Client: An isoleucine surrounded by lysines and glycines marks this site on transcription elongation factor NusA, from a Candidatus Aenigmatarchaeota archaeon. The design is a helical minibinder of 65 residues.

The target sequence is: MKTPICSICLGSDILCKACKTKLDNGLISNSDVNISRIVYDLSKEIKSLDKVTIEKIIETDNFVVIICGKGDTPNMIGKGGIVVKKLSKIIKKNVKIVEKADNMKDFAQKLFYPLHVLGINIVYKPEGDAYKIVLAHRKVPIEKSLVDVLKIVFGKEVIIDYHEKDSGG

The starting binder is: SIDLEAMSEEELEALLEEIDAVQDRIGEEAEKNPGEEAERRFNYLLYQYLELYFEVRGYLERKRQ

Modelled complex:
């Protein structure tokens, strides 16, 4: 199993100097450490987790997003959702499994499913560029925490906009 | 919509069990329908029922305190 922390740190309650340095410098988060260890402990019972890659973990107040390697989604969810259900119950938050994406639009599409992402535009600002995510119109509220996930993944400000069907006002 | 606040502890426990059973059925249907789009749809449905599970559990925990 590959995670944001090394294999020695997965089986320990202490971080090695290299992983501790990554944490102190903000390259990994406490959620990367804590949730990786939870998945590792669960892999002792569930063999489908032995070869998965965890790329990053993003924890919000309401849910956790686990970004896994390409092709790892079936193993992270398990038959009948047994794996993701166990993870959710241990973490005490809902868990969303999202496969690693090749580009920002593809990631946003995976994250916002079933909402359709029409495109990503750059908004040029004096204080720094922002990404504008253009969604197809629907009367489905966007969970604020999903926008926060995009901000973290992109490392930039994110603006949500709806295409002309939504702008009838 | 169902008023979760009005439900008894026993009714909330039964609802949690029903949600788990529906999640199991979602998983069974996913195995019958391979493919990336079908997988994304079933994973989304599973996520929705997990969200409901934690909402119901929140009401149950409040009644136990």
């Amino acid at each position: 199993m590959k995670t944001p922390i090394c294999s020695i740190c997965l089986g320990s309650d202490i971080l090695c100097k290299a992983c501790k340095t990554k944490l102190d410098n903000g390259l990994i988060s406490n959620s990367d450490v804590n949730i990786s260890r939870i998945v590792y402990d669960l892999s002792k019972e569930i063999k489908s987790l032995d070869k998965v890659t965890i790329e990053k973990i993003i924890e919000t107040d309401n849910f956790v997003v686990i970004i896994c390697g390409k092709g790892d989604t079936p193993n992270m969810i398990g038959k009948g959702g047994i794996v993701v259900k166990k993870l959710s119950k241990i973490i005490k938050k809902n868990v969303k499994i999202v496969e690693k994406a090749d580009n920002m639009k593809d990631f946003a599409q995976k994250l916002f499913y079933p909402l359709h992402v029409l495109g990503i535009n750059i908004v040029y600002k004096p204080e720094g560029d922002a990404y504008k995510i253009v969604l197809a119109h629907r009367k489905v509220p966007i969970e604020k925490s999903l926008v926060d996930v995009l901000k973290i993944v992109f490392g930039k400000e994110v603006i949500i906009d709806y295409h002309e069907k939504d702008s009838g006002g | 919509s169902i008023d979760l606040e009005a439900m008894s502890e026993e009714e909330l426990e039964a609802l949690l069990e029903e949600i788990d059973a529906v999640q199991d059925r979602i998983g069974e249907e996913a195995e019958k329908n391979p493919g990336e789009e079908a997988e994304r749809r079933f994973n989304y449905l599973l996520y929705q029922y997990l969200e409901l599970y934690f909402e119901v559990r929140g009401y149950l925990e409040r009644k136990r305190q």

Consultant: Every structure and outcome here is computed, with no affinity measurement behind it. The starting binder, our current lead, has no reliably predicted position on NusA, so its residues have no contacts to report.

Client: How should L50K, in the binder's second helix, rank against the current lead?

Consultant: Below it in predicted binding. A hydrophobic side chain becomes charged, but the mutant has no trustworthy pose either, so contacts cannot explain the drop.

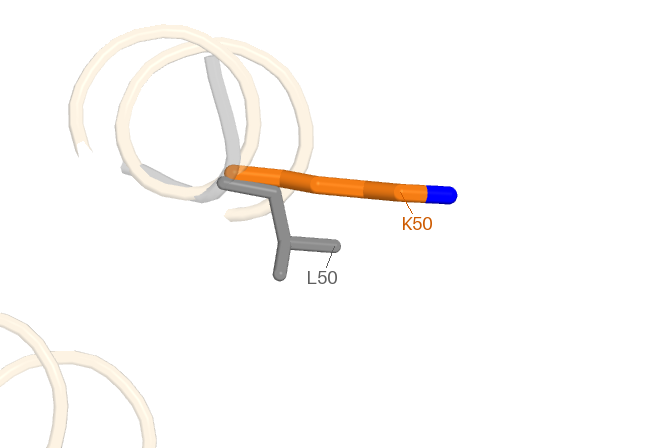
L50K with the old binder laid onto the new pose, the old side chain gray and the new orange; target residues, blue in close-ups, are too distant to appear. Only one of the repeated predictions is pictured each time, with dashes for its possible hydrogen bonds; the text counts only contacts that most of the models share.

Client: Suppose the binder has E31W in helix 1 and F54T in helix 2. Does it bind more poorly?

Consultant: Yes, according to the prediction. One helix gains an aromatic side chain and the other loses one, and the placement stays uncertain.

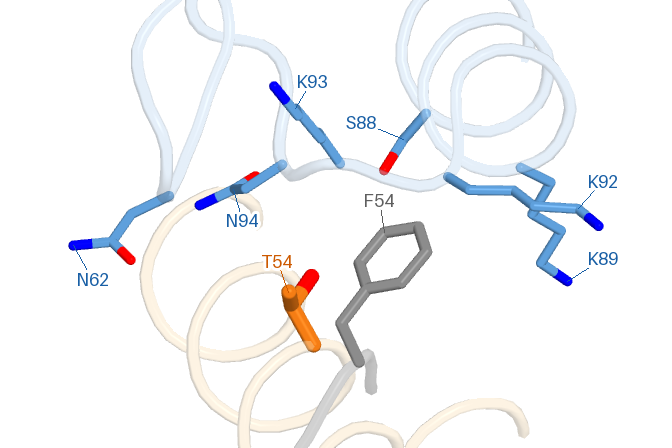
F54T, with target residues including S88, K89, K93 and N94.

Client: How do E37R and F54I, both in helix 2, change binding?

Consultant: They erode predicted binding. One reverses a charge and the other swaps a ring for a branched chain, with no dependable interface to show which matters.

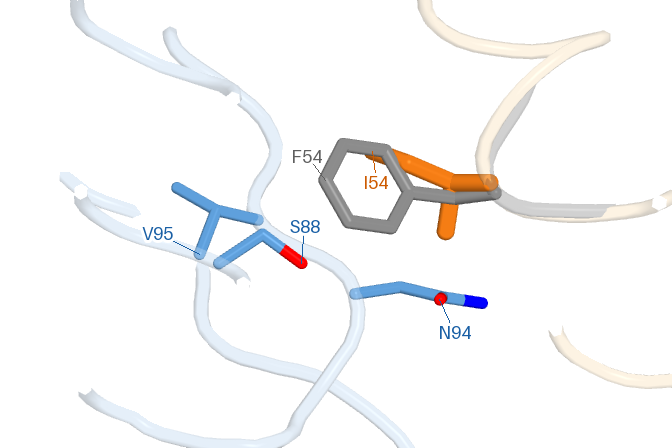
F54I near target S88, N94 and V95, with the old binder laid onto the new pose.

Client: What is your verdict on Y44I with Y47H in helix 2: help, hindrance or neither?

Consultant: A predicted hindrance. Replacing both tyrosines leaves the docking unresolved.

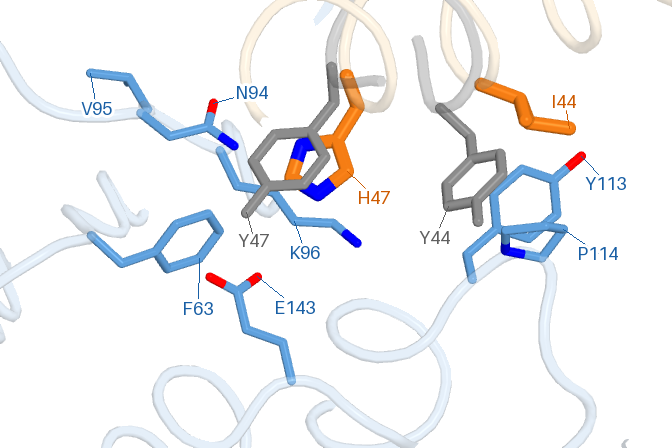
Y47H and Y44I, with target residues including N94, V95, K96, Y113 and P114.

Client: Where does a mutant with R41F and F54E, on the same helix, rank?

Consultant: Below the current lead, as computed. The helix becomes more negative, yet finds no definite seat among the target's lysines.

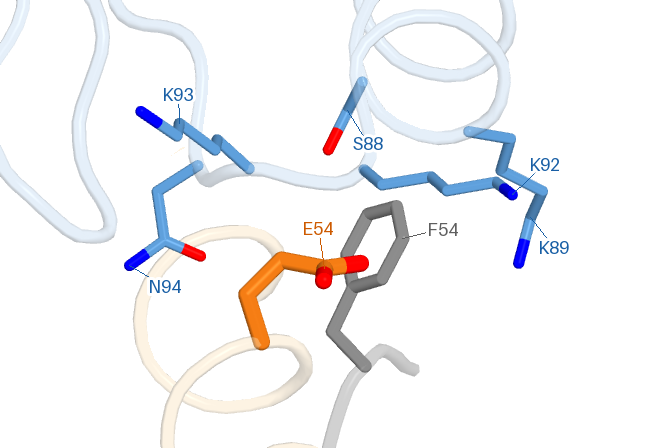
F54E, with target S88, K89, K92, K93 and N94.

Client: Suppose helix 2 carries Y44E and L50F instead. Is that a poorer binder?

Consultant: Yes, it is expected to be. Position 44 turns acidic and position 50 grows bulkier, but without a credible pose the cause is unclear.

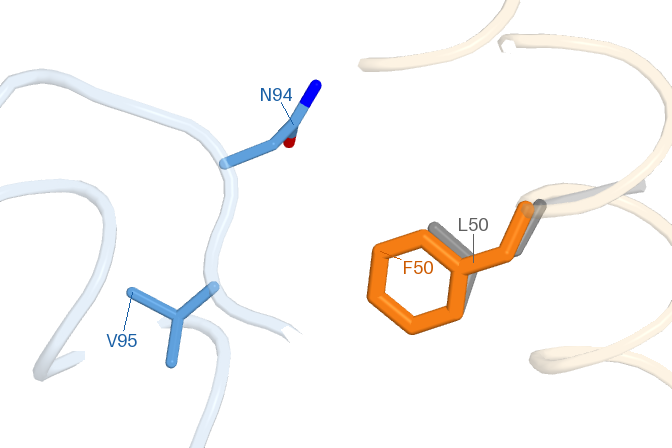
L50F near target N94 and V95, with the old binder laid onto the new pose.

Client: What do D20Y in helix 1 and R40W in helix 2 do to binding?

Consultant: They weaken it in the prediction. Trading two charges for large aromatics does not settle the pose, and the starting binder remains the current lead.

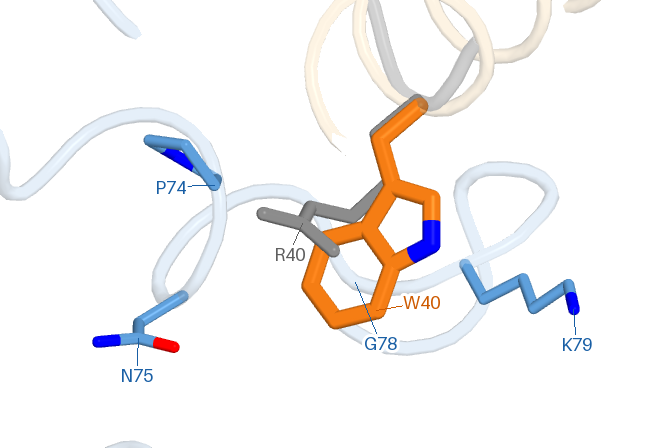
R40W near target P74, N75, G78 and K79, with the old binder laid onto the new pose.

Client: Is N43A, alone in helix 2, a help or a hindrance?

Consultant: A predicted help, and it becomes the current lead. The binder now has a defined pose, with its A43 just grazing target I77. Asparagine's polar amide may be awkward beside that hydrophobic side chain, whereas alanine is small, nonpolar and favorable in a helix.

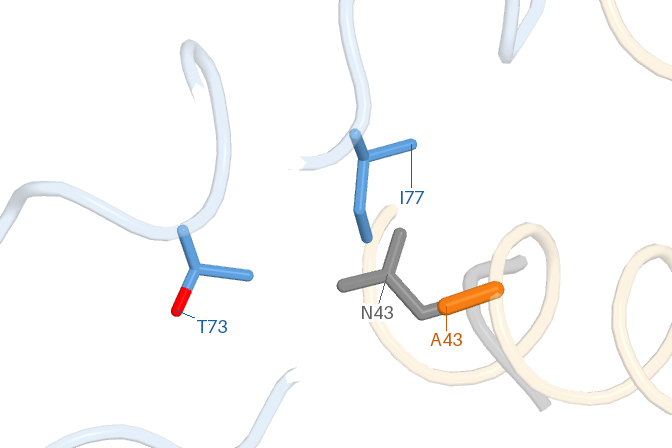
N43A, with target T73 and I77.

Client: Binder A30, in helix 1, has no lasting contact. Binder Y47 lies against target V95 and K96, and hydrogen bonds to N94 through its own backbone and to the backbone of I97. How does A30Q with Y47M rank?

Consultant: Above the current lead in predicted binding, so both are kept. The pose shifts, with Q30 hydrogen bonding to the backbone of target G80 and M47 resting on target I77. Binder D20 moves its salt bridge from target K89 to K85, and binder D24 loses its own to K85. Binder Q23 trades packing on K85 for a hydrogen bond, and binder E31 pairs with target K79. Flexible, nonpolar methionine plausibly suits I77, but neither change can claim the gain alone.

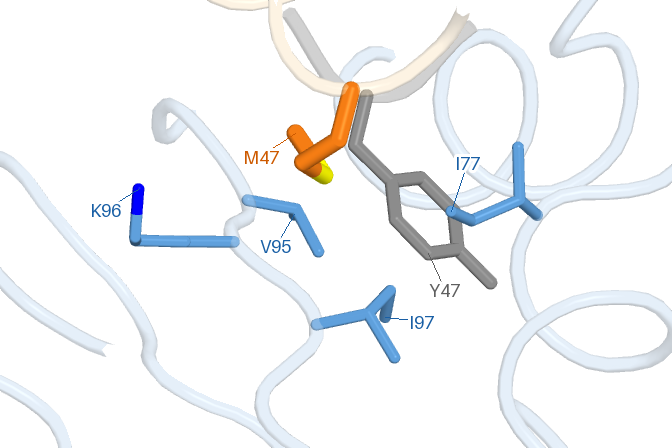
Y47M near target I77, V95, K96 and I97, with the old binder laid onto the new pose.

Client: Suppose Q23L and E31D are added in helix 1, where Q23 bonds to target K85 and E31 both touches and pairs with target K79. Is the binder poorer?

Consultant: No, it is predicted to be better, and both carry forward. L23 only brushes target G80 and K85, while D31 retains the packing and salt bridge with K79. Binder Y53 eases off K85. Leucine may suit the exposed glycine surface, or the shorter acid may hold the lysine better, but the contacts do not clearly explain the gain.

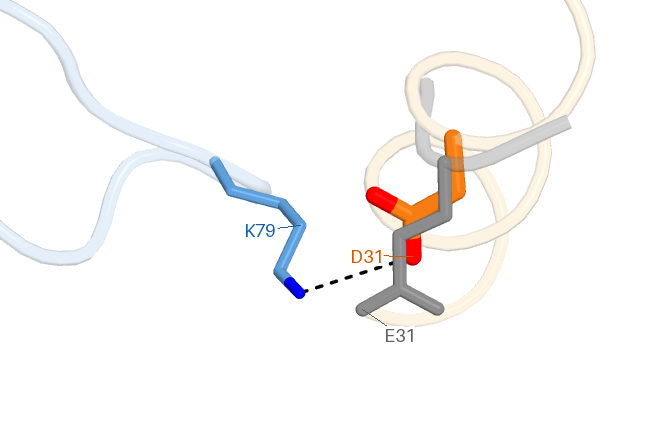
E31D, with target K79.

Client: How do L23V and D31Q change binding, given L23's light touch on target G80 and K85 and D31's salt bridge to target K79?

Consultant: They erode predicted binding severely. V23 sits against G80 and binder M47 gains target I97, while Q31 still touches K79 but cannot form a salt bridge. The lost charge is a likely cause, though valine is also a poorer helix former than leucine.

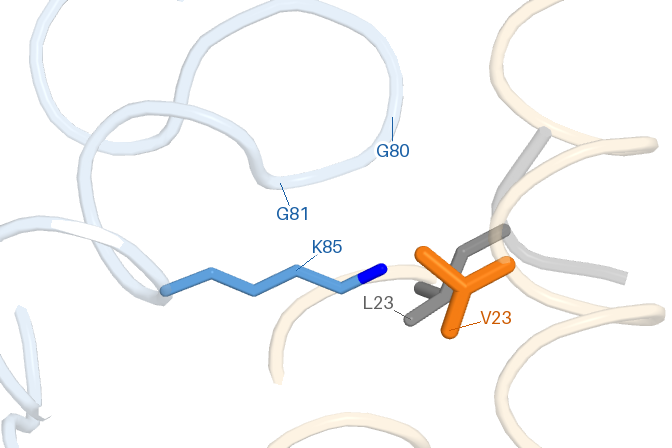
L23V, with target G80, G81 and K85.

Client: In helix 2, M47 rests on target I77 and Y53 skims target K85. What is your verdict on M47D with Y53D?

Consultant: A large hindrance, as modelled. Neither aspartate holds a contact, and the pose shifts. Binder L50 leaves target G81 and V84 for I77, and binder E39 leaves target P74. New contacts, including binder D24 pairing with target K85, do not compensate. A short, charged side chain probably makes a poor cover for I77, although Y53D may contribute.

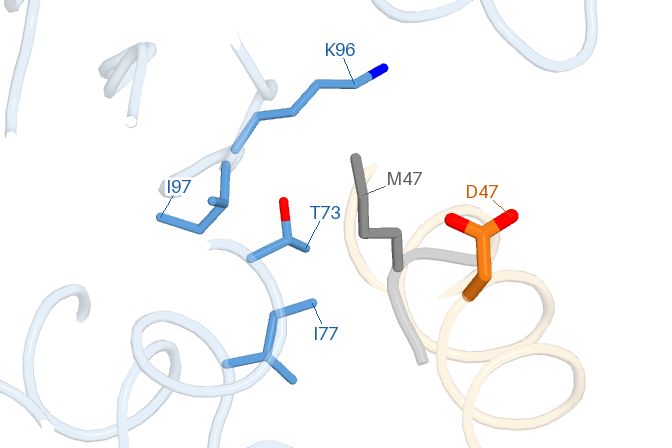
M47D, with target T73, I77, K96 and I97.

Client: Binder Y44 just reaches target K110 and Y113, while F54 lies across target V84, S88, N94 and V95. Where does Y44Q with F54T rank?

Consultant: Below the current lead in the prediction. Q44 leans on Y113, and T54 touches N94 and hydrogen bonds to S88, but gives up both valines. Binder R57 also loses its hydrogen bond to target N94. A small polar residue probably cannot replace the ring's broad coverage, though the two changes are not separated.

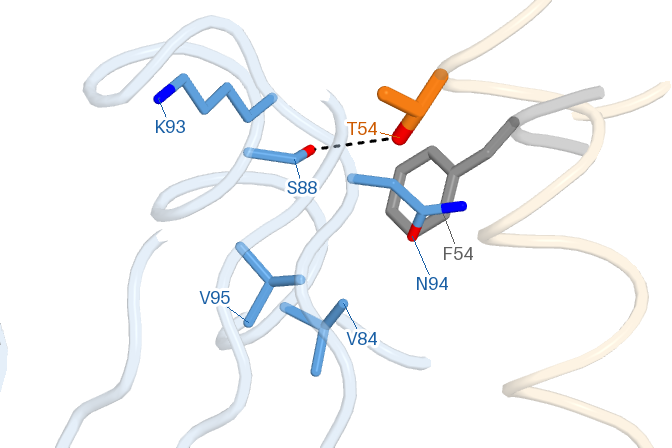
F54T, with target V84, S88, K93, N94 and V95.

Client: Suppose we have M47Y and L50A, where M47 covers target I77 and L50 meets target G81, V84 and K85. Is binding poorer?

Consultant: Yes, predicted binding is far poorer, and the binder can no longer be placed reliably. Alanine removes much of leucine's hydrophobic surface, and the rigid tyrosine may not fit where methionine does. Either could undo the center of the interface.

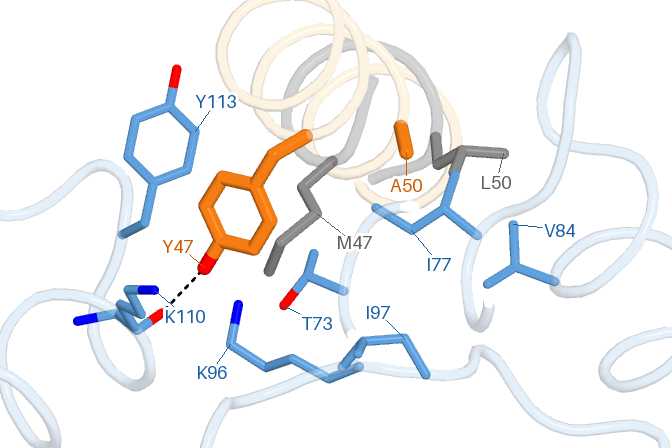
M47Y and L50A, with target residues including I77, V84, K96 and Y113.

Client: G27, in helix 1, lightly touches target K79 and G80, and E39, in helix 2, rests on target P74. What do G27S and E39K do?

Consultant: They reduce computed binding. S27 presses on K79 and hydrogen bonds to the G80 backbone, but binder Q30 loses its bond there and binder L46 loses its packing on G80. K39 makes no stable contact. Serine may crowd a close approach, or lysine may be unwelcome at a site already rich in positive charge.

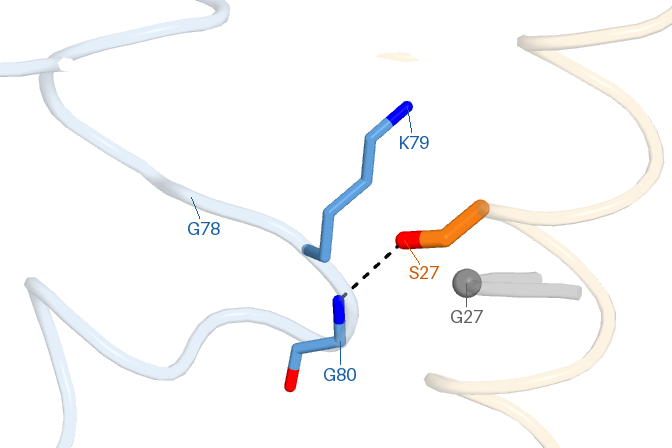
G27S, with target G78, K79 and G80.

Client: In helix 2, L46 lies against target I77 and G80, while E55 has no regular partner on the target. Are L46A and E55R a help, a hindrance or neither?

Consultant: A predicted help, and both join the current lead. A46 only skims target I77, G80 and G81, and R55 has no steady contact. Binder L23, Q30 and A43 now settle against target G80, K79 and I77 respectively, though Q30 loses its hydrogen bond to G80. Less bulk at 46 may let the neighbors sit closer, but an indirect effect of R55 remains possible.

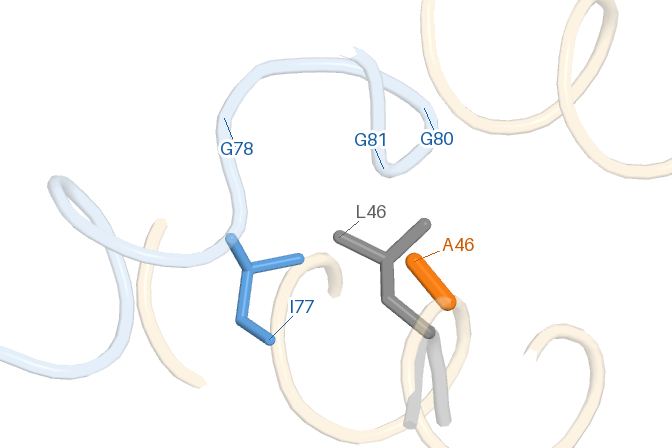
L46A, with target I77, G78, G80 and G81.

Client: Binder E39 still rests on target P74, and V56, also in helix 2, has no persistent contact. How does E39Q with V56A rank?

Consultant: About level with the current lead in predicted binding, so neither is adopted. Q39 only grazes P74, and binder Q48 loses a hydrogen bond to target Y113. Meanwhile binder Q30 regains its bond to target G80, and M47 adds target V84 and K96. These gains and losses may cancel.

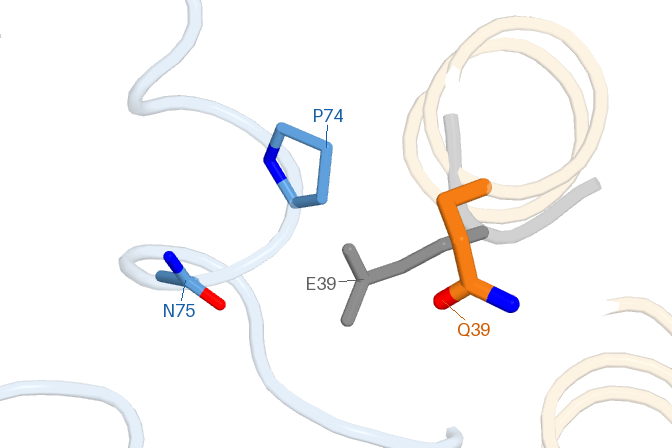
E39Q, with target P74 and N75.

Client: Which design is best overall?

Consultant: The one carrying Q23L, A30Q, E31D, N43A, L46A, Y47M and E55R. It is predicted to bind far better than the start, with a confidently modelled interface.

Its sequence is: SIDLEAMSEEELEALLEEIDAVLDRIGEEQDKNPGEEAERRFAYLAMQYLELYFRVRGYLERKRQ

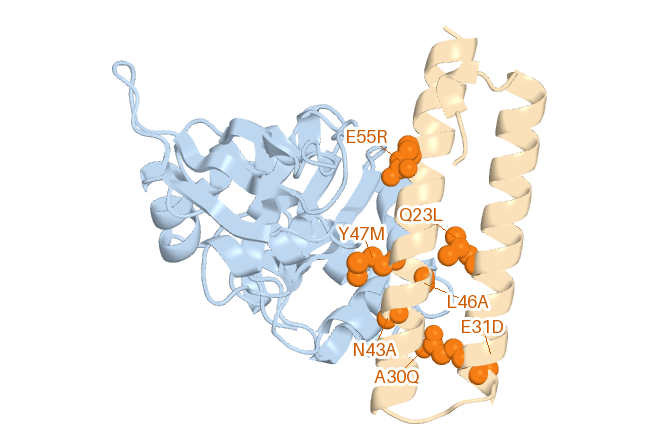
The whole final complex, with the target pale blue, the binder pale orange and side chains that differ from the start as orange spheres.

Client: What does this target want from a binder?

Consultant: The predictions favor a nonpolar stripe along binder helix 2: a small A43 on target P74 and I77, a flexible M47 on I77 and Y113, an aliphatic L50 on V84 and K85, and an aromatic F54 on V84, S88 and N94. Small residues at binder 27 and 46 appear to suit the target's glycine-rich loop. Only N43A shows its benefit in isolation, so the other preferences are less certain.

Around that stripe, they favor complementary charges, with binder D20, D31 and E51 pairing with target K85, K79 and K96 respectively, and binder R40 with target E99. Binder Y44 and Q48 engage target Y113, binder R57 hydrogen bonds to target S88 and N94, and binder L23 and Q30 cover target G80 and K79.

They disfavor mutants that put charge at binder 47, shrink 50 or 54, remove the acid at 31, or combine a larger residue at 27 with lysine at 39. An added hydrogen bond is no guarantee of better predicted binding when nearby packing is lost.